# Side-chain substitutions in an antibody Fv modelled against archaeal Alba

## The starting interface

The starting design was an antibody Fv modelled in complex with Alba, a DNA/RNA-binding protein from Archaea. All structures and binding effects described here were predicted by computation, and none was measured.

Alba sequence: MAEVVESKEDENKKSGLQTIYVGTKPLIRYVMAAIALYLNERPNKLKIAARGRAISRAVDVAEVLRTLYLKGILDVEDVKIHTDRIEDKKSPGKTDRVSSMEILLRKKEEVLQRKQS

Starting Fv: VH: EVQLQESGPSLVKPSQTLSLTCSVTGDSVTSNLWSWIRKFPGNKLEYMGYIFLRGSTYYHPSLKSRISITRDTSKNQHYLQLSSVTTEDTATYYCANGPFAYWGEGTLVTVSA VL: DIVLTQSPATLSVTPGDSVSLSCRASQSVSSFLHWYQQKSHESPRLLIKYASILESGIPSRFSGSGSGTDFTLSINSVETEDFGMYFCQQENADYSTFGGGTKLEIK

Modelled complex:
Amino acid sequence: MAEVVESKEDENKKSGLQTIYVGTKPLIRYVMAAIALYLNERPNKLKIAARGRAISRAVDVAEVLRTLYLKGILDVEDVKIHTDRIEDKKSPGKTDRVSSMEILLRKKEEVLQRKQS
Amino acid sequence: EVQLQESGPSLVKPSQTLSLTCSVTGDSVTSNLWSWIRKFPGNKLEYMGYIFLRGSTYYHPSLKSRISITRDTSKNQHYLQLSSVTTEDTATYYCANGPFAYWGEGTLVTVSA
Amino acid sequence: DIVLTQSPATLSVTPGDSVSLSCRASQSVSSFLHWYQQKSHESPRLLIKYASILESGIPSRFSGSGSGTDFTLSINSVETEDFGMYFCQQENADYSTFGGGTKLEIK
Repeated sequence: MAEVVESKEDENKKSGLQTIYVGTKPLIRYVMAAIALYLNERPNKLKIAARGRAISRAVDVAEVLRTLYLKGILDVEDVKIHTDRIEDKKSPGKTDRVSSMEILLRKKEEVLQRKQS
Repeated sequence: EVQLQESGPSLVKPSQTLSLTCSVTGDSVTSNLWSWIRKFPGNKLEYMGYIFLRGSTYYHPSLKSRISITRDTSKNQHYLQLSSVTTEDTATYYCANGPFAYWGEGTLVTVSA
Repeated sequence: DIVLTQSPATLSVTPGDSVSLSCRASQSVSSFLHWYQQKSHESPRLLIKYASILESGIPSRFSGSGSGTDFTLSINSVETEDFGMYFCQQENADYSTFGGGTKLEIK
């Protein structure tokens, strides 16, 4: 499966939306990337996204963040599914269709109110 | 709340395989990352590796040739196997959940002839 | 490996004192540094995550600061239950290491 993390990441940086695209690396790397994004930018929302066989891995990343690494800080707000077209690396110029998922995480209400101190 | 408890032999002979079980209870059964850590005499802690619920593992490079972490989801148990042990593997072994907010009680394993 | 050097090795104080424990990394760990307390015959307890975020249920007299290579755990007005071992831990994407610990003991 081709990893498309960088092209989607570049597009989201232009829009100001931050997304962690889950691919084939060890899952902890995506977890740590999401934590780093949170610590450095303190966003109210962030996305975990994946395509094809990586979708179950994106769910694992989101759940580890929600239940462990950022427990009490983030919760799952929304899940969206799509069909995407991506370039076939074995046949340049041709595209394949793949399922994709985006998991939207949002700061819990309690965390938003603690910022006053 | 997660509760973790380590179990297994307290004494293992050199060259044998150390086998430990982590039993998990509580409402975090949806948690999908479980780790093993050990504490040597002299209070040195060493991170050994982890397993995700779906079976993906990571092992510290210094242990990669000797370590195996596996799971049985029907029993809510995770297992550590460390082969070819020496007296330098004498330590208290802990299982932990994720970034180590939940640790088991620890079990002392002595490797001695 | 990233070496975490904790100082002092032992800190003797009287209840009511305020103290600071140091953890220095051999290379930058950004904010991926955690602090633990371990009392005799107990498992480690997470106090501070990501350098400065207080874990739920931990008294507010504990605080953490720092980033990069220099980190500090502070205890404002030490209580008798605070005596024990304190460890720092770095957690990068590839592996984790722990400091050698600081023993906080009654003077």

Residues are numbered sequentially along each chain, without an antibody numbering scheme. Fv residues are marked VH or VL, and all others belong to Alba.

The Fv sat on a largely helical face of Alba. VL Phe32 lay against Met32, Ile35 and Ala36, while VL Tyr50 covered Ile35 and Leu39 and hydrogen-bonded to the backbone of Tyr69. From CDR-L3, VL Glu91 met Met32, VL Ala93 rested on Arg29, and VL Asp94 formed a salt bridge with that arginine.

In CDR-H2, VH Tyr50 contacted Ile28, VH Phe52 contacted Leu27, and VH Arg54 formed a salt bridge with Asp60. VH Ser31 leaned on Leu68, VH Pro99 lay against Leu68 and Tyr69, and VH Tyr102 hydrogen-bonded to Lys71.

Each candidate was built from, and compared with, the best design so far, termed the reference. At first this was the starting Fv.

## CDR-L3 beside Arg29

The first candidate, VL Ala93Asp, left predicted affinity about the same. The alanine had rested on Arg29, whereas the aspartate made no consistent contact with Alba. A carboxylate might have paired with the arginine, but no such salt bridge appeared, and the substitution was not kept.

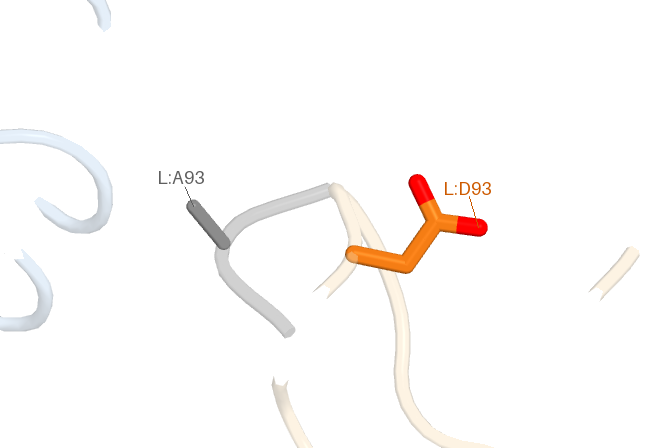
VL Ala93Asp, with the old Fv laid onto the new pose, the old side chain gray and the new one orange; Alba residues, blue in the close-ups, are too distant to be drawn here. Dashes in these pictures mark polar contacts in a single prediction; the description keeps to bonds found in a majority of the models.

VL Ala93Ser likewise had little effect on predicted affinity. The serine only grazed Ile28, Arg29 and Met32. Since neither replacement mattered much, the alanine's contact with Arg29 probably contributed little, and the reference stood.

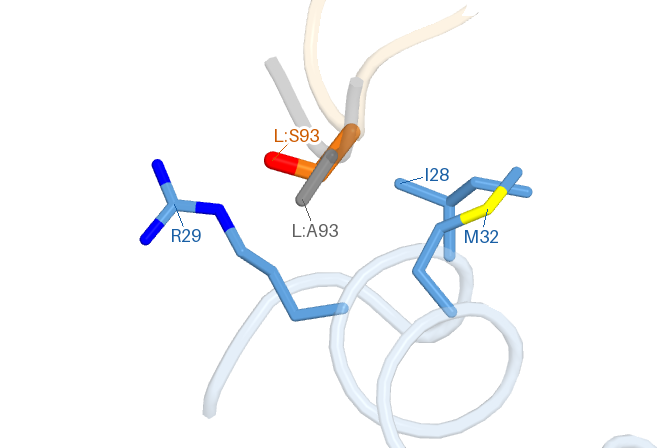
VL Ala93Ser with Alba Ile28, Arg29 and Met32.

## The loops around Ile28, Leu39 and Leu68

Predicted affinity decreased when VH Tyr50Val, VH Gly98Phe and VL Ser31Tyr were combined. In the reference, VH Tyr50 contacted Ile28, while VH Gly98 in CDR-H3 and VL Ser31 in CDR-L1 only brushed Leu68 and Leu39, respectively. The candidate could not be placed reliably on Alba. Removing one ring or fitting others into formerly small positions may have disturbed the fit, but the effects could not be separated, and all three substitutions were dropped.

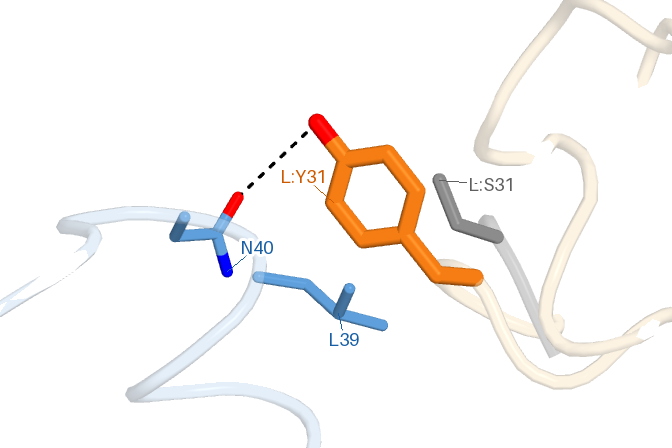
VL Ser31Tyr with Alba Leu39 and Asn40.

A candidate carrying VH Pro99Tyr, VL Tyr50Phe and VL Ala93Gly showed no appreciable change in predicted affinity. VH Tyr99 kept the proline's contact with Tyr69 but not with Leu68, and VH Leu33 also came to lie against Tyr69. VL Phe50 still covered Ile35 and Leu39, although without a hydroxyl it lost the backbone hydrogen bond. VL Gly93 left Arg29 and skimmed Ile28 and Met32. The hydrogen bond thus appeared dispensable, unless another change compensated for it. The set was not adopted.

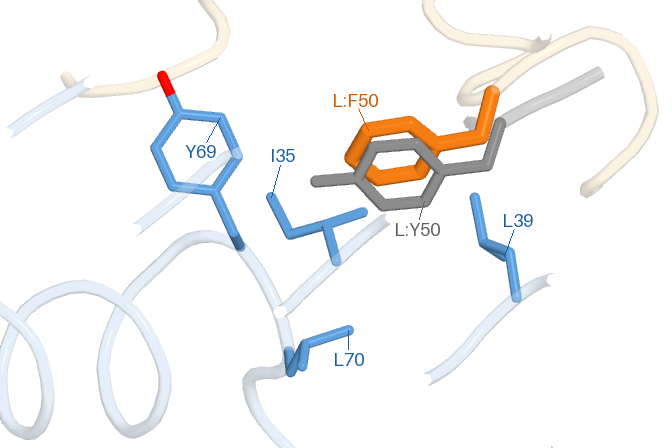
VL Tyr50Phe with Alba Ile35, Leu39, Tyr69 and Leu70.

With VL Tyr50Asp alone, predicted affinity decreased sharply. This CDR-L2 tyrosine had covered Ile35 and Leu39 and bonded to the Tyr69 backbone, and without it the model settled on no dependable binding mode. Given that phenylalanine had been tolerated in combination, the likely cause was the exchange of a broad nonpolar ring for a short, charged group beside aliphatic side chains. The tyrosine stayed.

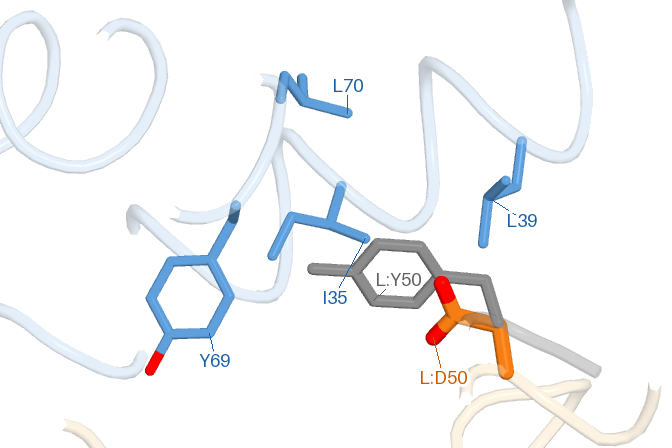
VL Tyr50Asp with Alba Ile35, Leu39, Tyr69 and Leu70.

VH Gly98Asp was essentially neutral for predicted affinity. The aspartate rested against Leu68, which the glycine had hardly reached. There was evidently room for a side chain, but a carboxylate offers little to a leucine, which may explain why the closer contact brought no benefit. Glycine was retained.

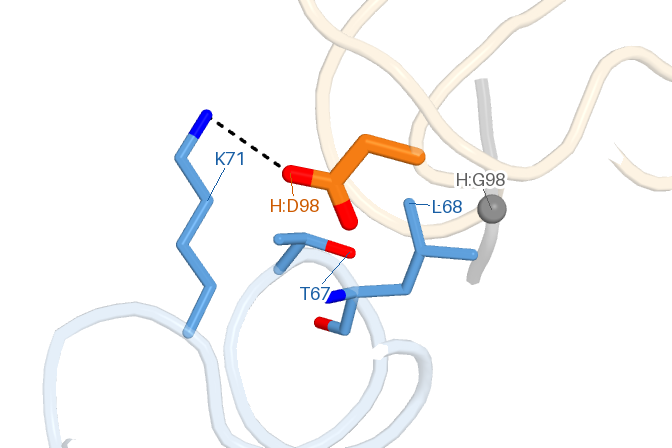
VH Gly98Asp with Alba Thr67, Leu68 and Lys71, the old Fv laid onto the new pose.

VH Tyr50Glu decreased predicted affinity. The substitution removed the ring that lay against Ile28, and the resulting pose was too uncertain for new contacts to be assigned. In this reference, that contact may have helped to hold the Fv in place. The candidate was set aside.

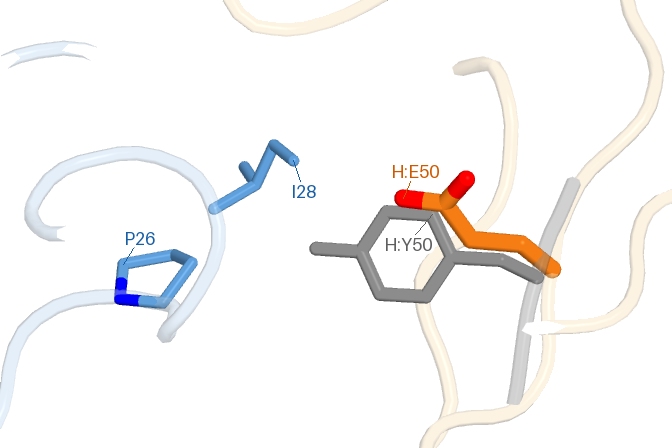
VH Tyr50Glu with Alba Pro26 and Ile28.

Predicted affinity held steady with VH Thr30Asn in CDR-H1. Neither threonine nor asparagine engaged Alba consistently, as expected of a position outside the contact surface. VL Tyr50 gained a contact with Tyr69 some distance away, but this did not alter the outcome or the reference.

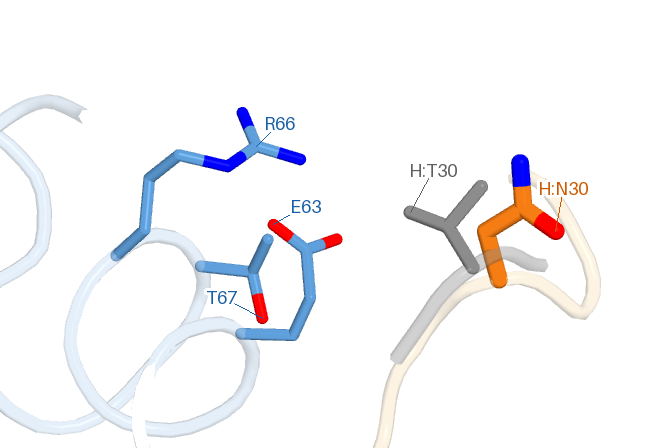
VH Thr30Asn with Alba Glu63, Arg66 and Thr67.

A decrease in predicted affinity followed VH Tyr50Asn. Once more the ring beside Ile28 was removed and the placement of the Fv became uncertain. Because asparagine is neutral, charge alone seemed an unlikely explanation for the glutamate result. The starting Fv appeared to depend on the tyrosine itself, and it remained the reference.

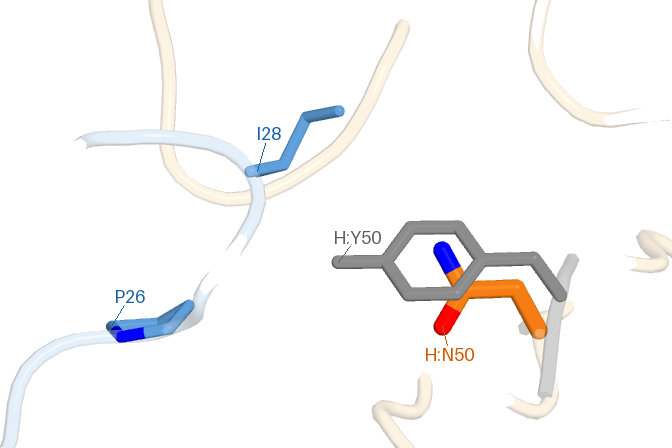
VH Tyr50Asn with Alba Pro26 and Ile28.

## CDR-L2 and CDR-L1 along the Met32 to Asn40 helix

For VL Ile53Ser, predicted affinity decreased. This CDR-L2 isoleucine had made only glancing contact with Leu39, yet the serine variant gave no reliable pose. So slight a contact did not readily explain the result, although the isoleucine may have supported the nonpolar surface around VL Tyr50. It was left in place.

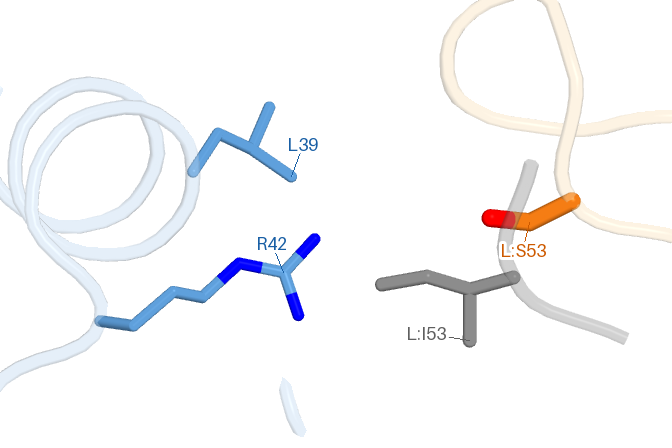
VL Ile53Ser with Alba Leu39 and Arg42.

VL Phe32Leu produced a large increase in predicted affinity. The CDR-L1 phenylalanine had lain against Met32, Ile35 and Ala36. In this model the leucine kept Met32 and Ile35, and VH Asn32 newly contacted Leu68. A smaller, branched side chain may have fitted the helix better than a rigid ring while staying hydrophobic, allowing VH to settle against Alba as well. This candidate became the reference.

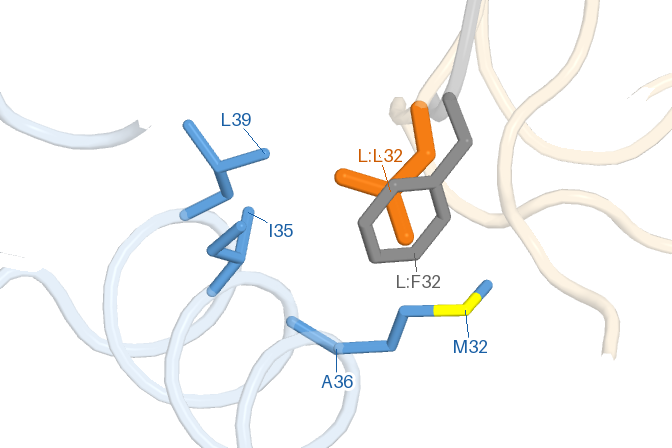
VL Phe32Leu with Alba Met32, Ile35, Ala36 and Leu39.

On the new reference, VL Ser30Asp decreased predicted affinity. The serine had hydrogen-bonded to Asn40, whereas the aspartate merely brushed Ala36. VL Glu91 gained a hydrogen bond to Tyr69, but VH Asn32 lost its contact with Leu68. With these neighbours, the carboxylate apparently paid the cost of approaching the helix without finding a polar partner. The substitution was not carried forward.

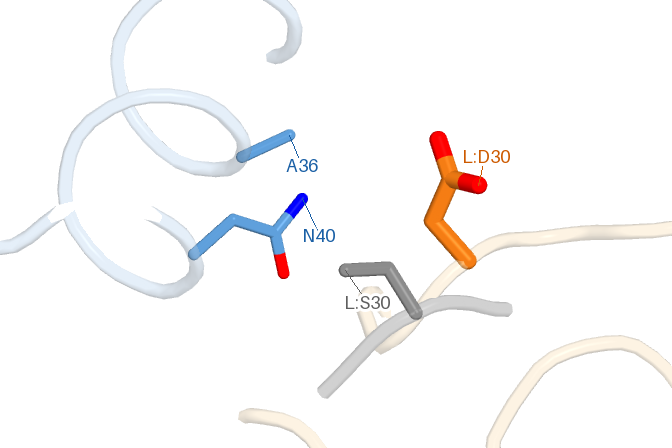
VL Ser30Asp with Alba Ala36 and Asn40.

## The VH and VL sides of the interface

When VH Tyr50Glu was introduced again, now alongside VL Leu32, predicted affinity increased. The glutamate hardly reached Ile28, against which the tyrosine had rested, and VH Phe52 lost a contact that it made with Val64 in the reference. These contacts did not explain the gain. The only sequence difference from the earlier glutamate candidate was VL Phe32Leu, so the better-seated Fv may no longer have needed the tyrosine. This candidate took over as the reference.

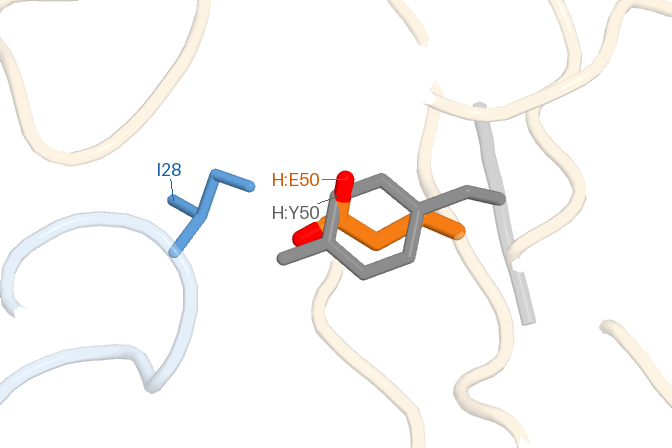
VH Tyr50Glu with Alba Ile28.

VL Ser31Lys made no clear difference to predicted affinity. The serine had just reached Asn40, while the longer lysine lay against Leu39. The methylene groups of lysine can cover nonpolar surface, but any benefit here was apparently small or offset by the loss of side-chain freedom. The reference was unchanged.

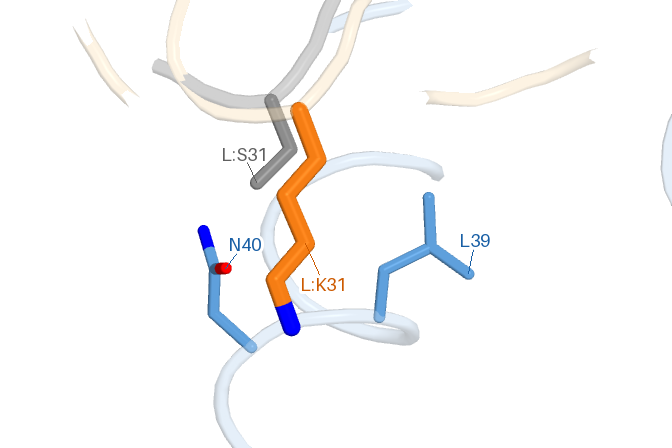
VL Ser31Lys with Alba Leu39 and Asn40.

Predicted affinity decreased markedly with VH Ser31Met. Both serine and methionine made only marginal contact with Leu68, so the contacts left the loss unexplained. The larger side chain may have suited the CDR-H1 loop poorly, and serine was kept.

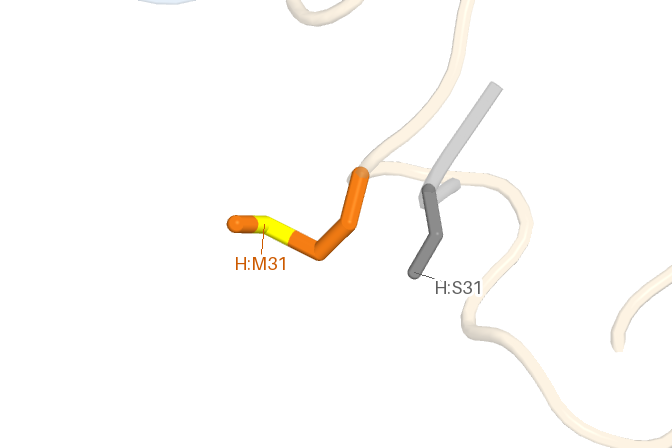
VH Ser31Met, with no Alba residue near enough to be drawn.

Together, VH Phe52Ile, VH Arg54Asn and VH Tyr58Ile caused a large decrease in predicted affinity. In the reference these CDR-H2 residues covered Leu27 and Ile28, paired with Asp60, and rested on Pro26, respectively. The candidate had no well-defined pose. Losing both aromatic rings and the positive charge probably removed the loop's hold on Alba, although no single substitution could be blamed. None was adopted.

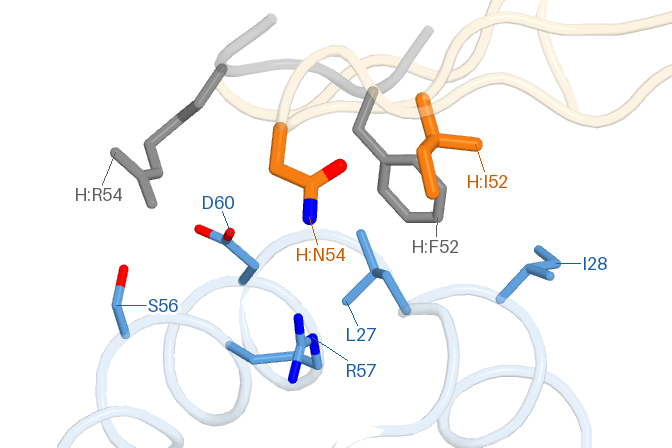
VH Phe52Ile and VH Arg54Asn with Alba Leu27, Ile28, Ser56, Arg57 and Asp60.

The combination of VH Phe52Val, VH Tyr58Arg and VL Ser30Thr also decreased predicted affinity substantially. VH Val52 no longer reached Leu27 or Ile28, and VH Arg58 lay against Ile28, whereas the tyrosine had met Pro26. VL Thr30 lost even the serine's light contact with Ala36 and Asn40.

The Fv shifted on Alba. VH Leu33 met Tyr69, VH Arg54 hydrogen-bonded to Ser56, and VL Tyr50 bonded to the Tyr69 backbone. Meanwhile, the hydrogen bond from the VH Gly98 backbone to Tyr69 disappeared, as did the contacts of VL Leu32 with Ala36 and VL Asp94 with Pro26. Since VH Arg54 was still present, the result suggested that the CDR-H2 rings, singly or jointly, helped to set the pose. The reference stood.

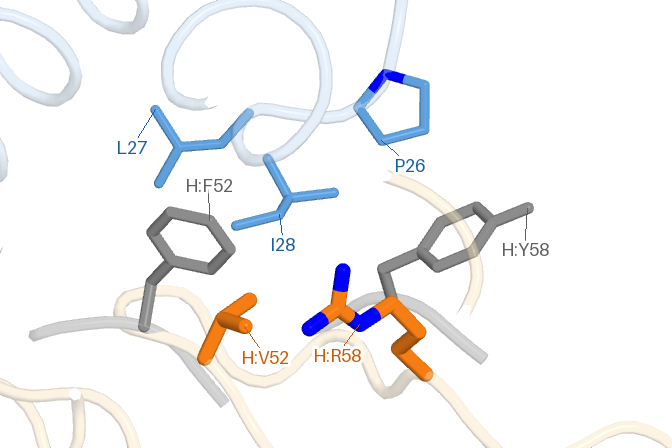
VH Phe52Val and VH Tyr58Arg with Alba Pro26, Leu27 and Ile28.

Combining VH Pro99Met, VL Ser30Asp and VL Ser31Lys increased predicted affinity. VH Met99 kept the proline's contacts with Leu68 and Tyr69, using a longer and more flexible nonpolar side chain, and VH Phe52 regained Val64. Where the two serines had only skimmed the helix, VL Asp30 and VL Lys31 both hydrogen-bonded to Asn40, and the lysine also covered Leu39.

On its own, VL Ser30Asp had been unfavorable in an earlier reference, and VL Ser31Lys had been neutral. The adjacent opposite charges may have helped to orient each other, but the methionine was never tested alone, so the gain could be assigned only to the set. All three were carried forward.

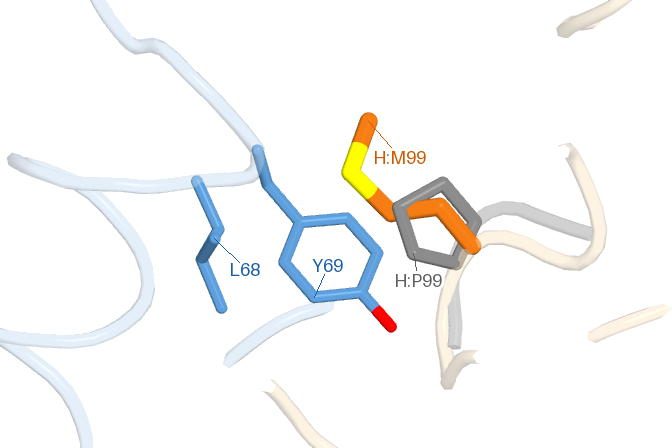
VH Pro99Met with Alba Leu68 and Tyr69.

## The complete interface

This last candidate was the best design overall. It carried VH Tyr50Glu, VH Pro99Met, VL Ser30Asp, VL Ser31Lys and VL Phe32Leu. Its interface was modelled with confidence, and its predicted affinity was far higher than that of the starting Fv.

Final Fv: VH: EVQLQESGPSLVKPSQTLSLTCSVTGDSVTSNLWSWIRKFPGNKLEYMGEIFLRGSTYYHPSLKSRISITRDTSKNQHYLQLSSVTTEDTATYYCANGMFAYWGEGTLVTVSA VL: DIVLTQSPATLSVTPGDSVSLSCRASQSVDKLLHWYQQKSHESPRLLIKYASILESGIPSRFSGSGSGTDFTLSINSVETEDFGMYFCQQENADYSTFGGGTKLEIK

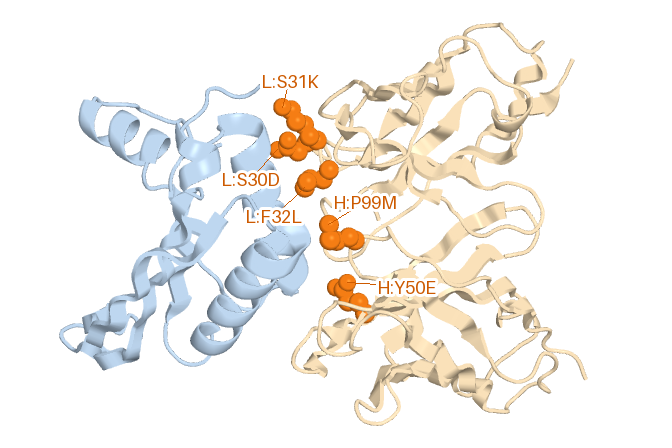
The whole final complex, with Alba pale blue, the Fv pale orange and the side chains that differ from the start as orange spheres.

The predictions favored well-fitted nonpolar side chains across this face of Alba. The clearest preference was for leucine over phenylalanine at VL 32, which in the final model lay against Met32 and Ala36. An aromatic ring at VL 50 covered Ile35 and Leu39, with VL Ile53 best retained nearby. VH Phe52 against Leu27, Ile28 and Val64, and VH Tyr58 against Pro26, were best kept together. Methionine at VH 99 suited Leu68 and Tyr69, alongside a hydrogen bond from the VH Gly98 backbone.

Polar groups appeared useful where they had partners. VH Arg54 paired with Asp60 and VL Asp94 with Arg29, although neither salt bridge was tested in isolation, and VL Asp30 and VL Lys31 met Asn40 as part of a favorable set. Substitutions at VL 93, VH 30 and VH 98 brought no predicted gain.

The predictions disfavored aspartate at VL 50, serine at VL 53, methionine in place of the small VH Ser31, and joint removal of the CDR-H2 rings at VH 52 and VH 58. Two acidic residues depended on context: VH Glu50 was favored only with VL Leu32 present, and VL Asp30 only in the design that also carried VL Lys31, VH Met99 and VH Glu50.